# A nanobody against ribosomal protein bS6

A glutamate sits on a strand of the target, its charged side chain amid a mostly hydrophobic stretch of sheet. The target is the small ribosomal subunit protein bS6 from Lactobacillus, and the binder is a nanobody, numbered sequentially along its chain. All structures and binding effects here come from prediction, not from laboratory tests.

Target: MTTKYEVTYIIKPDIDDEAKKAVVDKYDKLIADNGATMVESKDWGKRRFAYEINKYREGTYHIMTFTAEDANAVDEFGRLSRIDNQVLRSMTVKLDK

Starting binder: QVQLQESGGGLVQAGGSLRLSCAASGTAIDILYGGWYRQAPGKERELVAGITLSGNTKYADSVKGRFTISRDNAKNTVYLQMNSLKPEDTAVYYCAVYGFDASDPSGFTLYWGQGTQVTVSS

In silico complex, binder last:
């Protein structure tokens, strides 16, 4: 059964464009390598937070939408993003197909 | 502090329409995920509709084609347009949103509204 997911993750605001691209490319590849099909991967821009996260008051939002037959991609993204120093927070939403 | 203000509930005849609103206030917070849930007497609270930051939506089967969830990011508000209402739609409707919260180790907190009554008479 194919399931659609939307993942929002927030990248530190103080890294350069090349480092940001590397983070985005890493997670785009991770999703594909774990059996999912990317529908959309886009930069939603830098946004301010209502409160500080690790001394940051803003971050760059990135959104991936993809489809998968199992939870492998979502689980592996969750595991790696939580230990990634460049990712402040992430959220995954399971959608209707 | 994020505060949710629900409005738009009330009494309506079967076949009628209502539009629920849920405004998040207190700070410039992004609603990462907004949803409407409902609870009828004697039943468990159920998801009615949800909308993501990018505008992707999901609906309970019982409301597909009749209800539309939408959002206005400039107003930090989530809406539920309810058309072709039926007596079985009678319930307390709750707004729920995920936003950032520094006190939560996960960095996200689910905020609930106080609920608004929707009553559909035959």
């Amino acid at each position: 059964m194919t399931t659609k997911y939307e993942v929002t993750y927030i990248i530190k605001p103080d890294i350069d464009d090349e480092a940001k691209k590397a983070v985005v490319d890493k997670y785009d590849k991770l999703i594909a390598d774990n059996g999912a099909t990317m529908v959309e991967s886009k930069d939603w821009g830098k946004r301010r937070f209502a409160y500080e996260i690790n001394k940051y008051r803003e971050g760059t939002y990135h959104i991936m939408t993809f489809t998968a037959e199992d939870a492998n991609a979502v689980d592996e993204f969750g595991r790696l993003s939580r230990i990634d120093n460049q990712v402040l927070r992430s959220m995954t939403v399971k959608l209707d197909k | 502090q994020v505060q949710l203000q629900e409005s738009g509930g009330g009494l309506v005849q079967a076949g009628g329409s209502l539009r629920l609103s849920c405004a998040a206030s207190g700070t410039a917070i992004d609603i990462l995920y907004g949803g409407w849930y409902r609870q009828a007497p004697g039943k468990e609270r159920e998801l009615v509709a949800g909308i993501t930051l990018s505008g992707n939506t999901k609906y309970a089967d019982s409301v597909k084609g009749r209800f539309t969830i939408s959002r206005d990011n400039a107003k930090n508000t989530v809406y539920l347009q309810m058309n072709s209402l039926k007596p079985e739609d009678t319930a307390v409707y709750y707004c729920a949103v995920y936003g950032f919260d520094a006190s939560d180790p996960s960095g996200f907190t689910l905020y609930w509204g106080q609920g608004t009554q929707v009553t559909v008479s035959s």

That glutamate is Glu6. At the start, the binder's CDR2 hydrogen-bonds to it through Thr52, Ser54 and Asn56, while CDR1 and CDR3 cover the target's Met91. Each candidate edits the binder and is compared with the reference, the best design so far.

## Lys58Glu and Phe100Leu

Is this pair positive, negative or null for affinity? Positive, by prediction. In CDR2, Glu58 trades lysine's hydrogen bond to the target's Lys94 backbone for one to the Asp96 backbone, and rests against Leu95. In CDR3, Leu100 loses the target's Tyr61 but keeps Ile10, Phe49, Ile53 and Arg89, so an aromatic ring seems dispensable. Neither edit can claim the gain alone, and both enter the reference.

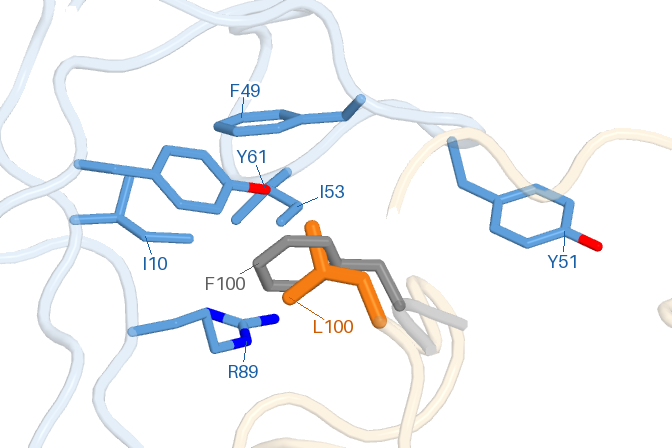
Phe100Leu, old side chain gray and new orange, with the target's Ile10, Phe49, Ile53 and Tyr61 in blue. Dashes in these pictures mark polar contacts in a single prediction; the text follows the consensus of the predictions, so the two can differ.

## Thr27Trp and Ala102Tyr

Should this candidate count as gaining binding? No, it is predicted to be about neutral. Trp27 in CDR1 only grazes the target's Ala50 and Tyr51, as threonine did. Tyr102 in CDR3 gives up alanine's packing on Tyr51 and merely brushes Glu52, Ile53 and Arg89. The rings apparently find little to bury, and the reference stands.

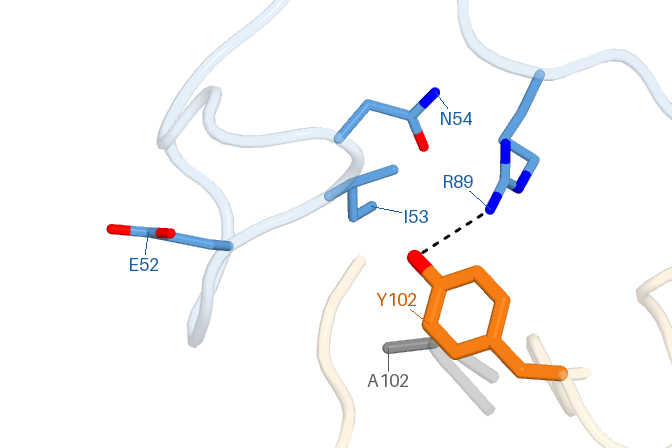
Ala102Tyr near the target's Glu52, Ile53 and Arg89, with the old binder laid onto the new pose.

## Ser54Tyr and Asp104Gly

Is binding gained or reduced here? Reduced, the model predicts. Tyr54 reaches the target's Glu40, Lys42 and Trp44, but loses serine's side-chain hydrogen bond to Glu6. Gly104 drops a faint CDR3 contact with Arg89, and the binder's Glu58 leaves Leu95. A bulky ring may unsettle CDR2 despite its extra contacts.

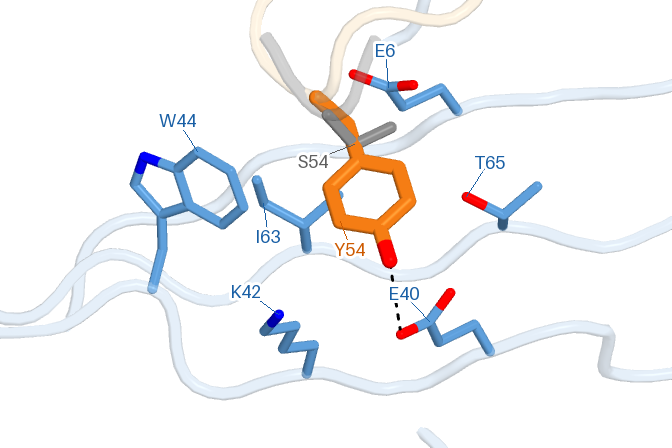
Ser54Tyr with the target's Glu6, Glu40, Lys42 and Trp44.

## Thr27Ser and Asn56Asp

Would these edits compromise the binder's hold? Yes, severely, by prediction: no reliable pose emerges. Thr27 was peripheral, but Asn56 hydrogen-bonded to the target's Lys4 and Glu6. Aspartate lacks the amide's hydrogen-bond donor and would bring negative charge to Glu6, making it the likelier culprit.

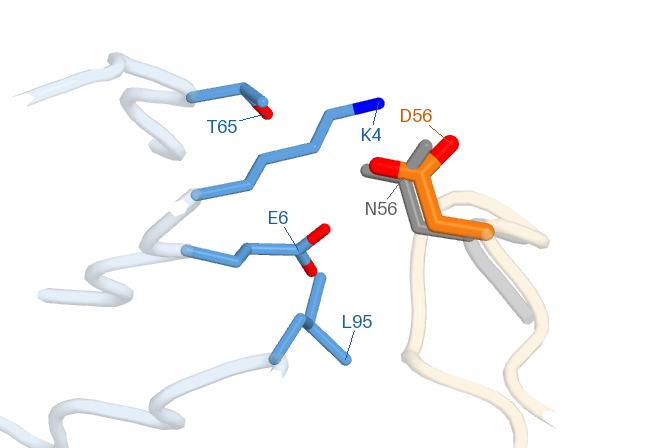
Asn56Asp laid onto the reference pose, with the target's Lys4, Glu6 and Leu95.

## Asp30Arg, Ser54Glu and Tyr59Thr

Does this trio leave affinity intact? No, predicted affinity drops sharply, and the binder's placement becomes uncertain. Arg30 would put like charges together where aspartate paired with the target's Arg47, and Glu54 would do the same beside Glu6. Tyr59 only skimmed Lys97. Either repulsion could be responsible.

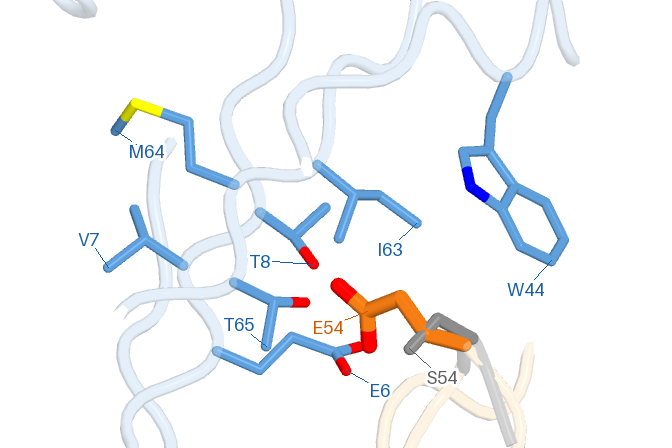
Ser54Glu laid onto the reference pose, with the target's Glu6, Trp44 and Ile63.

## Thr52Ile and Pro105Ala

How should we rate this pair? Strongly negative, most likely, as the model cannot settle on a pose. Thr52 bonded to the target's Glu6 while packing against Val93 and Leu95, and isoleucine has no hydroxyl for that bond. Pro105 hardly met Arg89, though it may have shaped CDR3.

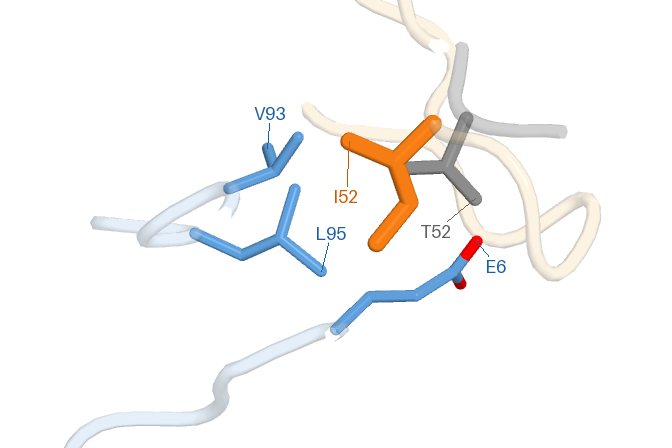
Thr52Ile laid onto the reference pose, with the target's Glu6, Val93 and Leu95.

## Tyr59Pro and Tyr98Ser

Is this a candidate that gains binding? No, it is expected to lose binding. Ser98 still touches the target's Met91, but offers less surface than a ring. Pro59 loses a faint contact with Lys97 and may distort CDR2, whose Ser54 comes away from Ile63.

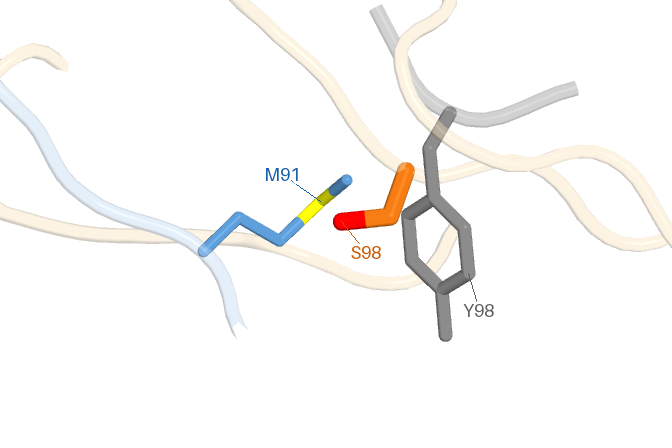
Tyr98Ser beside the target's Met91.

## Tyr33Phe and Tyr59Arg

Do these edits raise or lower binding? They lower it, in the prediction. Phe33 in CDR1 lies against the target's Val93 just as tyrosine did, and Arg59 loses only the slight touch on Lys97. The contacts do not explain the decline.

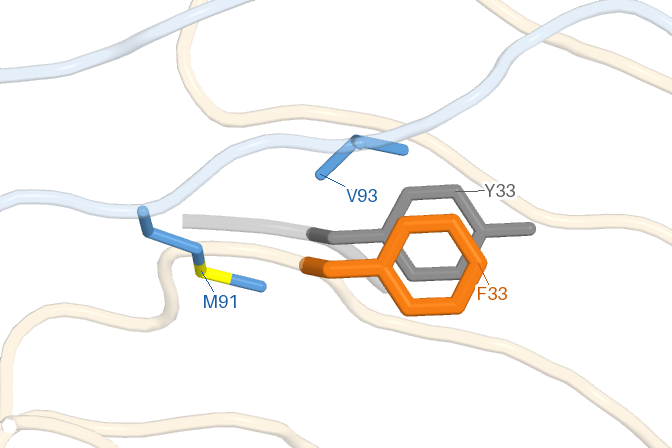
Tyr33Phe with the target's Met91 and Val93.

## Leu100Val and Gly107Asn

Is the hold likely to suffer with this pair? Yes, the predicted loss is large, with no trustworthy pose. Valine may be too short for the patch around the target's Ile10, Phe49 and Ile53, which both leucine and phenylalanine reach. Gly107 scarcely contacted Arg89, but asparagine could restrict the CDR3 backbone.

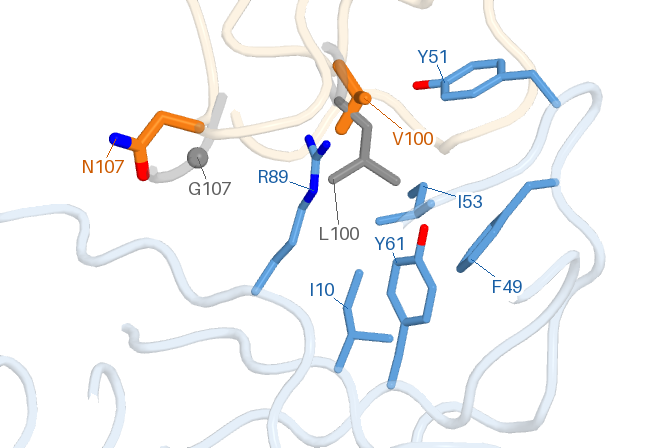
Leu100Val and Gly107Asn with the target's Ile10, Phe49, Ile53 and Arg89.

## Leu53Tyr, Asp104Tyr and Pro105Glu

Does affinity survive these three edits? No, it is computed to fall steeply, and no dependable complex forms. Leu53 nestled against the target's Trp44 and Ile63, where tyrosine may be too large. The other two residues lay at the fringe near Arg89, but replacing them could reshape CDR3.

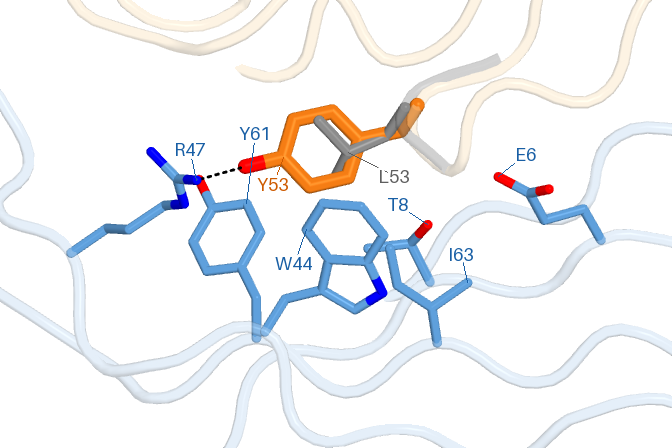
Leu53Tyr with the target's Trp44, Tyr61 and Ile63.

## Thr52Lys and Ala102Gln

Positive, negative or null for this pair? Very negative, the model suggests, and the pose is unresolved. Lysine might seem a natural partner for the target's Glu6, yet its long, charged chain probably fits poorly where threonine meets Val93 and Leu95. Gln102 also replaces an alanine that packed on Tyr51.

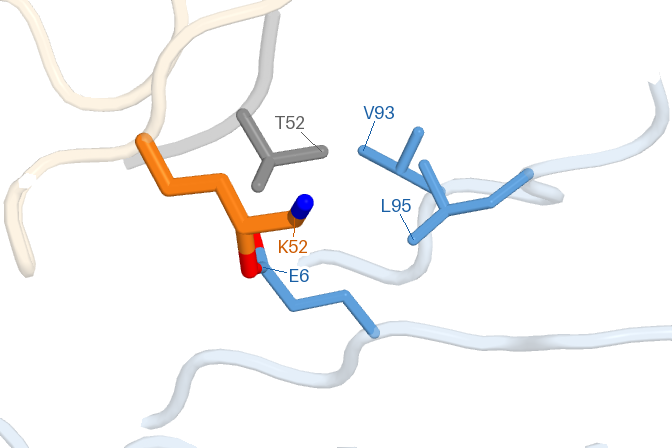
Thr52Lys with the target's Glu6, Val93 and Leu95.

## Ile29Val, Asn56Arg and Tyr98Glu

Does this combination count as a gain? No, predicted binding is far weaker. Val29 picks up the target's Phe49. Arg56 forms a salt bridge with Glu40 and a hydrogen bond to Thr65, but abandons Glu6 and approaches the positive Lys4. Glu98 sets a charge against hydrophobic Met91. These mismatches plausibly outweigh the new contacts.

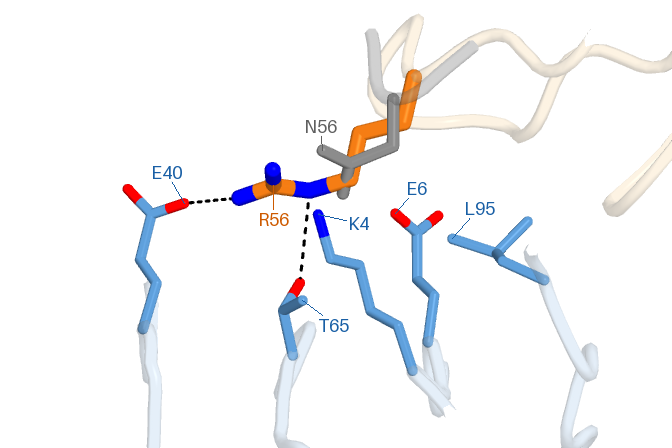
Asn56Arg with the target's Lys4, Glu6, Glu40 and Thr65.

## Ser54Gly and Phe108Tyr

Is binding gained or reduced with these two? Neither; the prediction is about unchanged. Gly54 keeps the backbone bond to the target's Glu6 but gives up serine's hydroxyl bond and its packing on Ile63. Tyr108 in CDR3 stays on Met91 and adds hydrogen bonds to the backbone of Ser90 and Met91. The binder's Asp30 loses its salt bridge to Arg47. Gains and losses may cancel, and the reference stays.

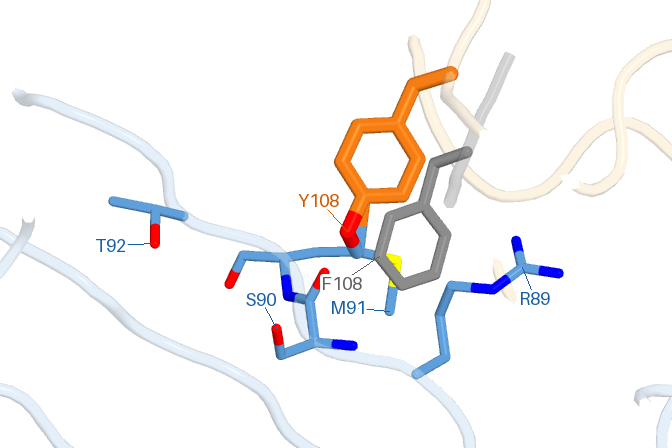
Phe108Tyr with the target's Arg89, Ser90 and Met91.

## Asp30Pro, Ser54Gly and Phe108Tyr

Would this trio compromise the hold? Unlikely; the hold is predicted to tighten. Pro30 exchanges aspartate's polar contacts with the target's Arg47 and Tyr61 for packing on Trp44 and Tyr61. Gly54 bonds through its backbone to Glu6 and Lys42, and Tyr108 rests on Met91.

Only Asp30Pro separates this candidate from the previous one, so proline earns the credit in this background, perhaps because its rigid, nonpolar ring suits the aromatic surface. All three edits join the reference.

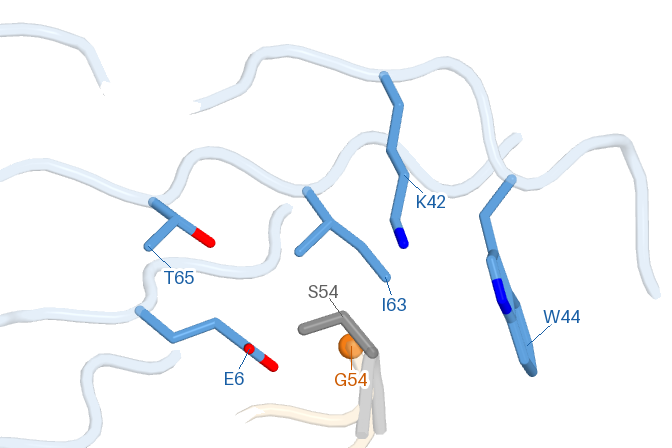
Ser54Gly with the target's Glu6, Lys42 and Ile63.

## Tyr33Ile and Tyr108Trp

Is affinity preserved with this pair? No, modelled affinity drops a long way. Ile33 touches the target's Met91 as well as Val93, and Trp108 remains on Met91. However, the binder's Thr52 stops packing on Glu6 and Val93, and Asn56 loses a hydrogen bond to Thr65. The altered shapes may pull CDR2 out of position.

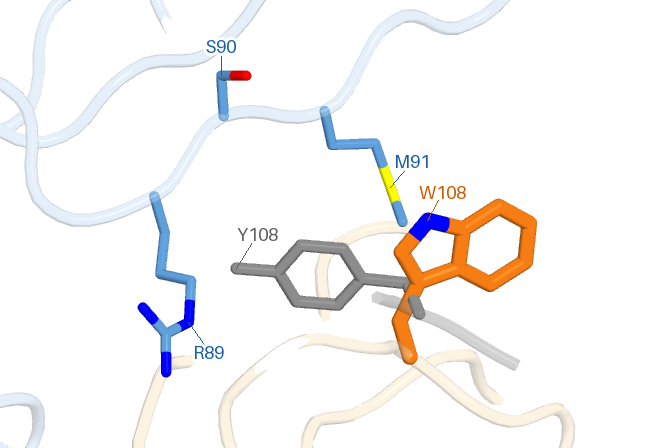
Tyr108Trp with the target's Arg89, Ser90 and Met91.

## Ala28Ser and Ile29Asp

How does this pair rate for affinity? Positive, most likely. Neither old CDR1 residue had a lasting contact. Now Ser28 brushes the target's Ala50, while Asp29 packs against it and hydrogen-bonds to its backbone. This foothold seems to outweigh the contacts that the binder's Leu100 and Ala102 lose with Tyr51. Both edits are kept.

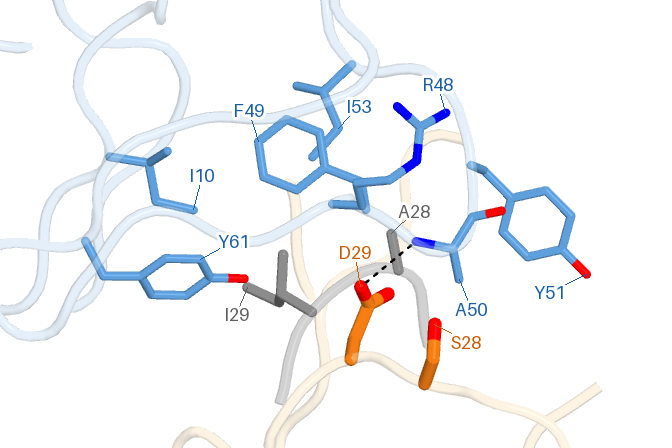
Ile29Asp and Ala28Ser with the target's Phe49, Ala50 and Tyr51.

## The resulting design

The best design overall carries Ala28Ser, Ile29Asp, Asp30Pro, Ser54Gly, Lys58Glu, Phe100Leu and Phe108Tyr. It is predicted to bind far better than the start, with a confidently modelled interface.

Final binder: QVQLQESGGGLVQAGGSLRLSCAASGTSDPILYGGWYRQAPGKERELVAGITLGGNTEYADSVKGRFTISRDNAKNTVYLQMNSLKPEDTAVYYCAVYGLDASDPSGYTLYWGQGTQVTVSS

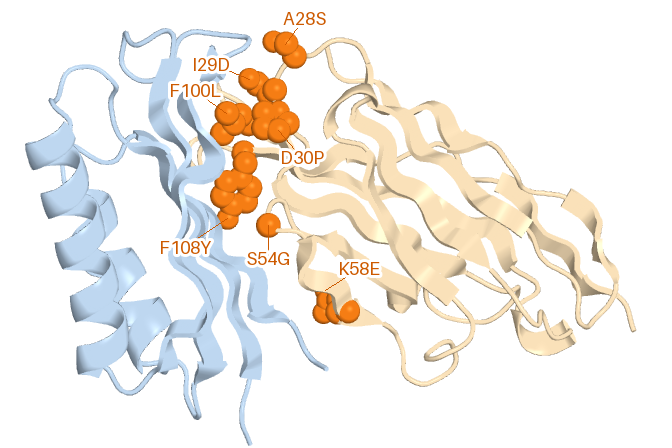
The final complex, target pale blue and binder pale orange, with side chains that differ from the start as orange spheres.

## What this target wants

The predictions favor compact, neutral partners around the target's Glu6: hydrogen-bonding Thr52 and Asn56, with glycine or serine at binder position 54. They also favor nonpolar cover, with the binder's Pro30 and Leu53 on Trp44 and Tyr61, and Leu100 on Ile10, Phe49 and Ile53. The binder's Leu32, Tyr33, Tyr98 and Tyr108 cover Met91 and Val93, while Asp29 and Glu58 hold the edges at Ala50 and Leu95.

Because edits came in groups, the cautions are inferences. The predictions argue against charge or bulk at binder positions 52 to 56, shortening Leu100, and replacing the tyrosines at 33 and 98. Large rings at the periphery bring no predicted benefit.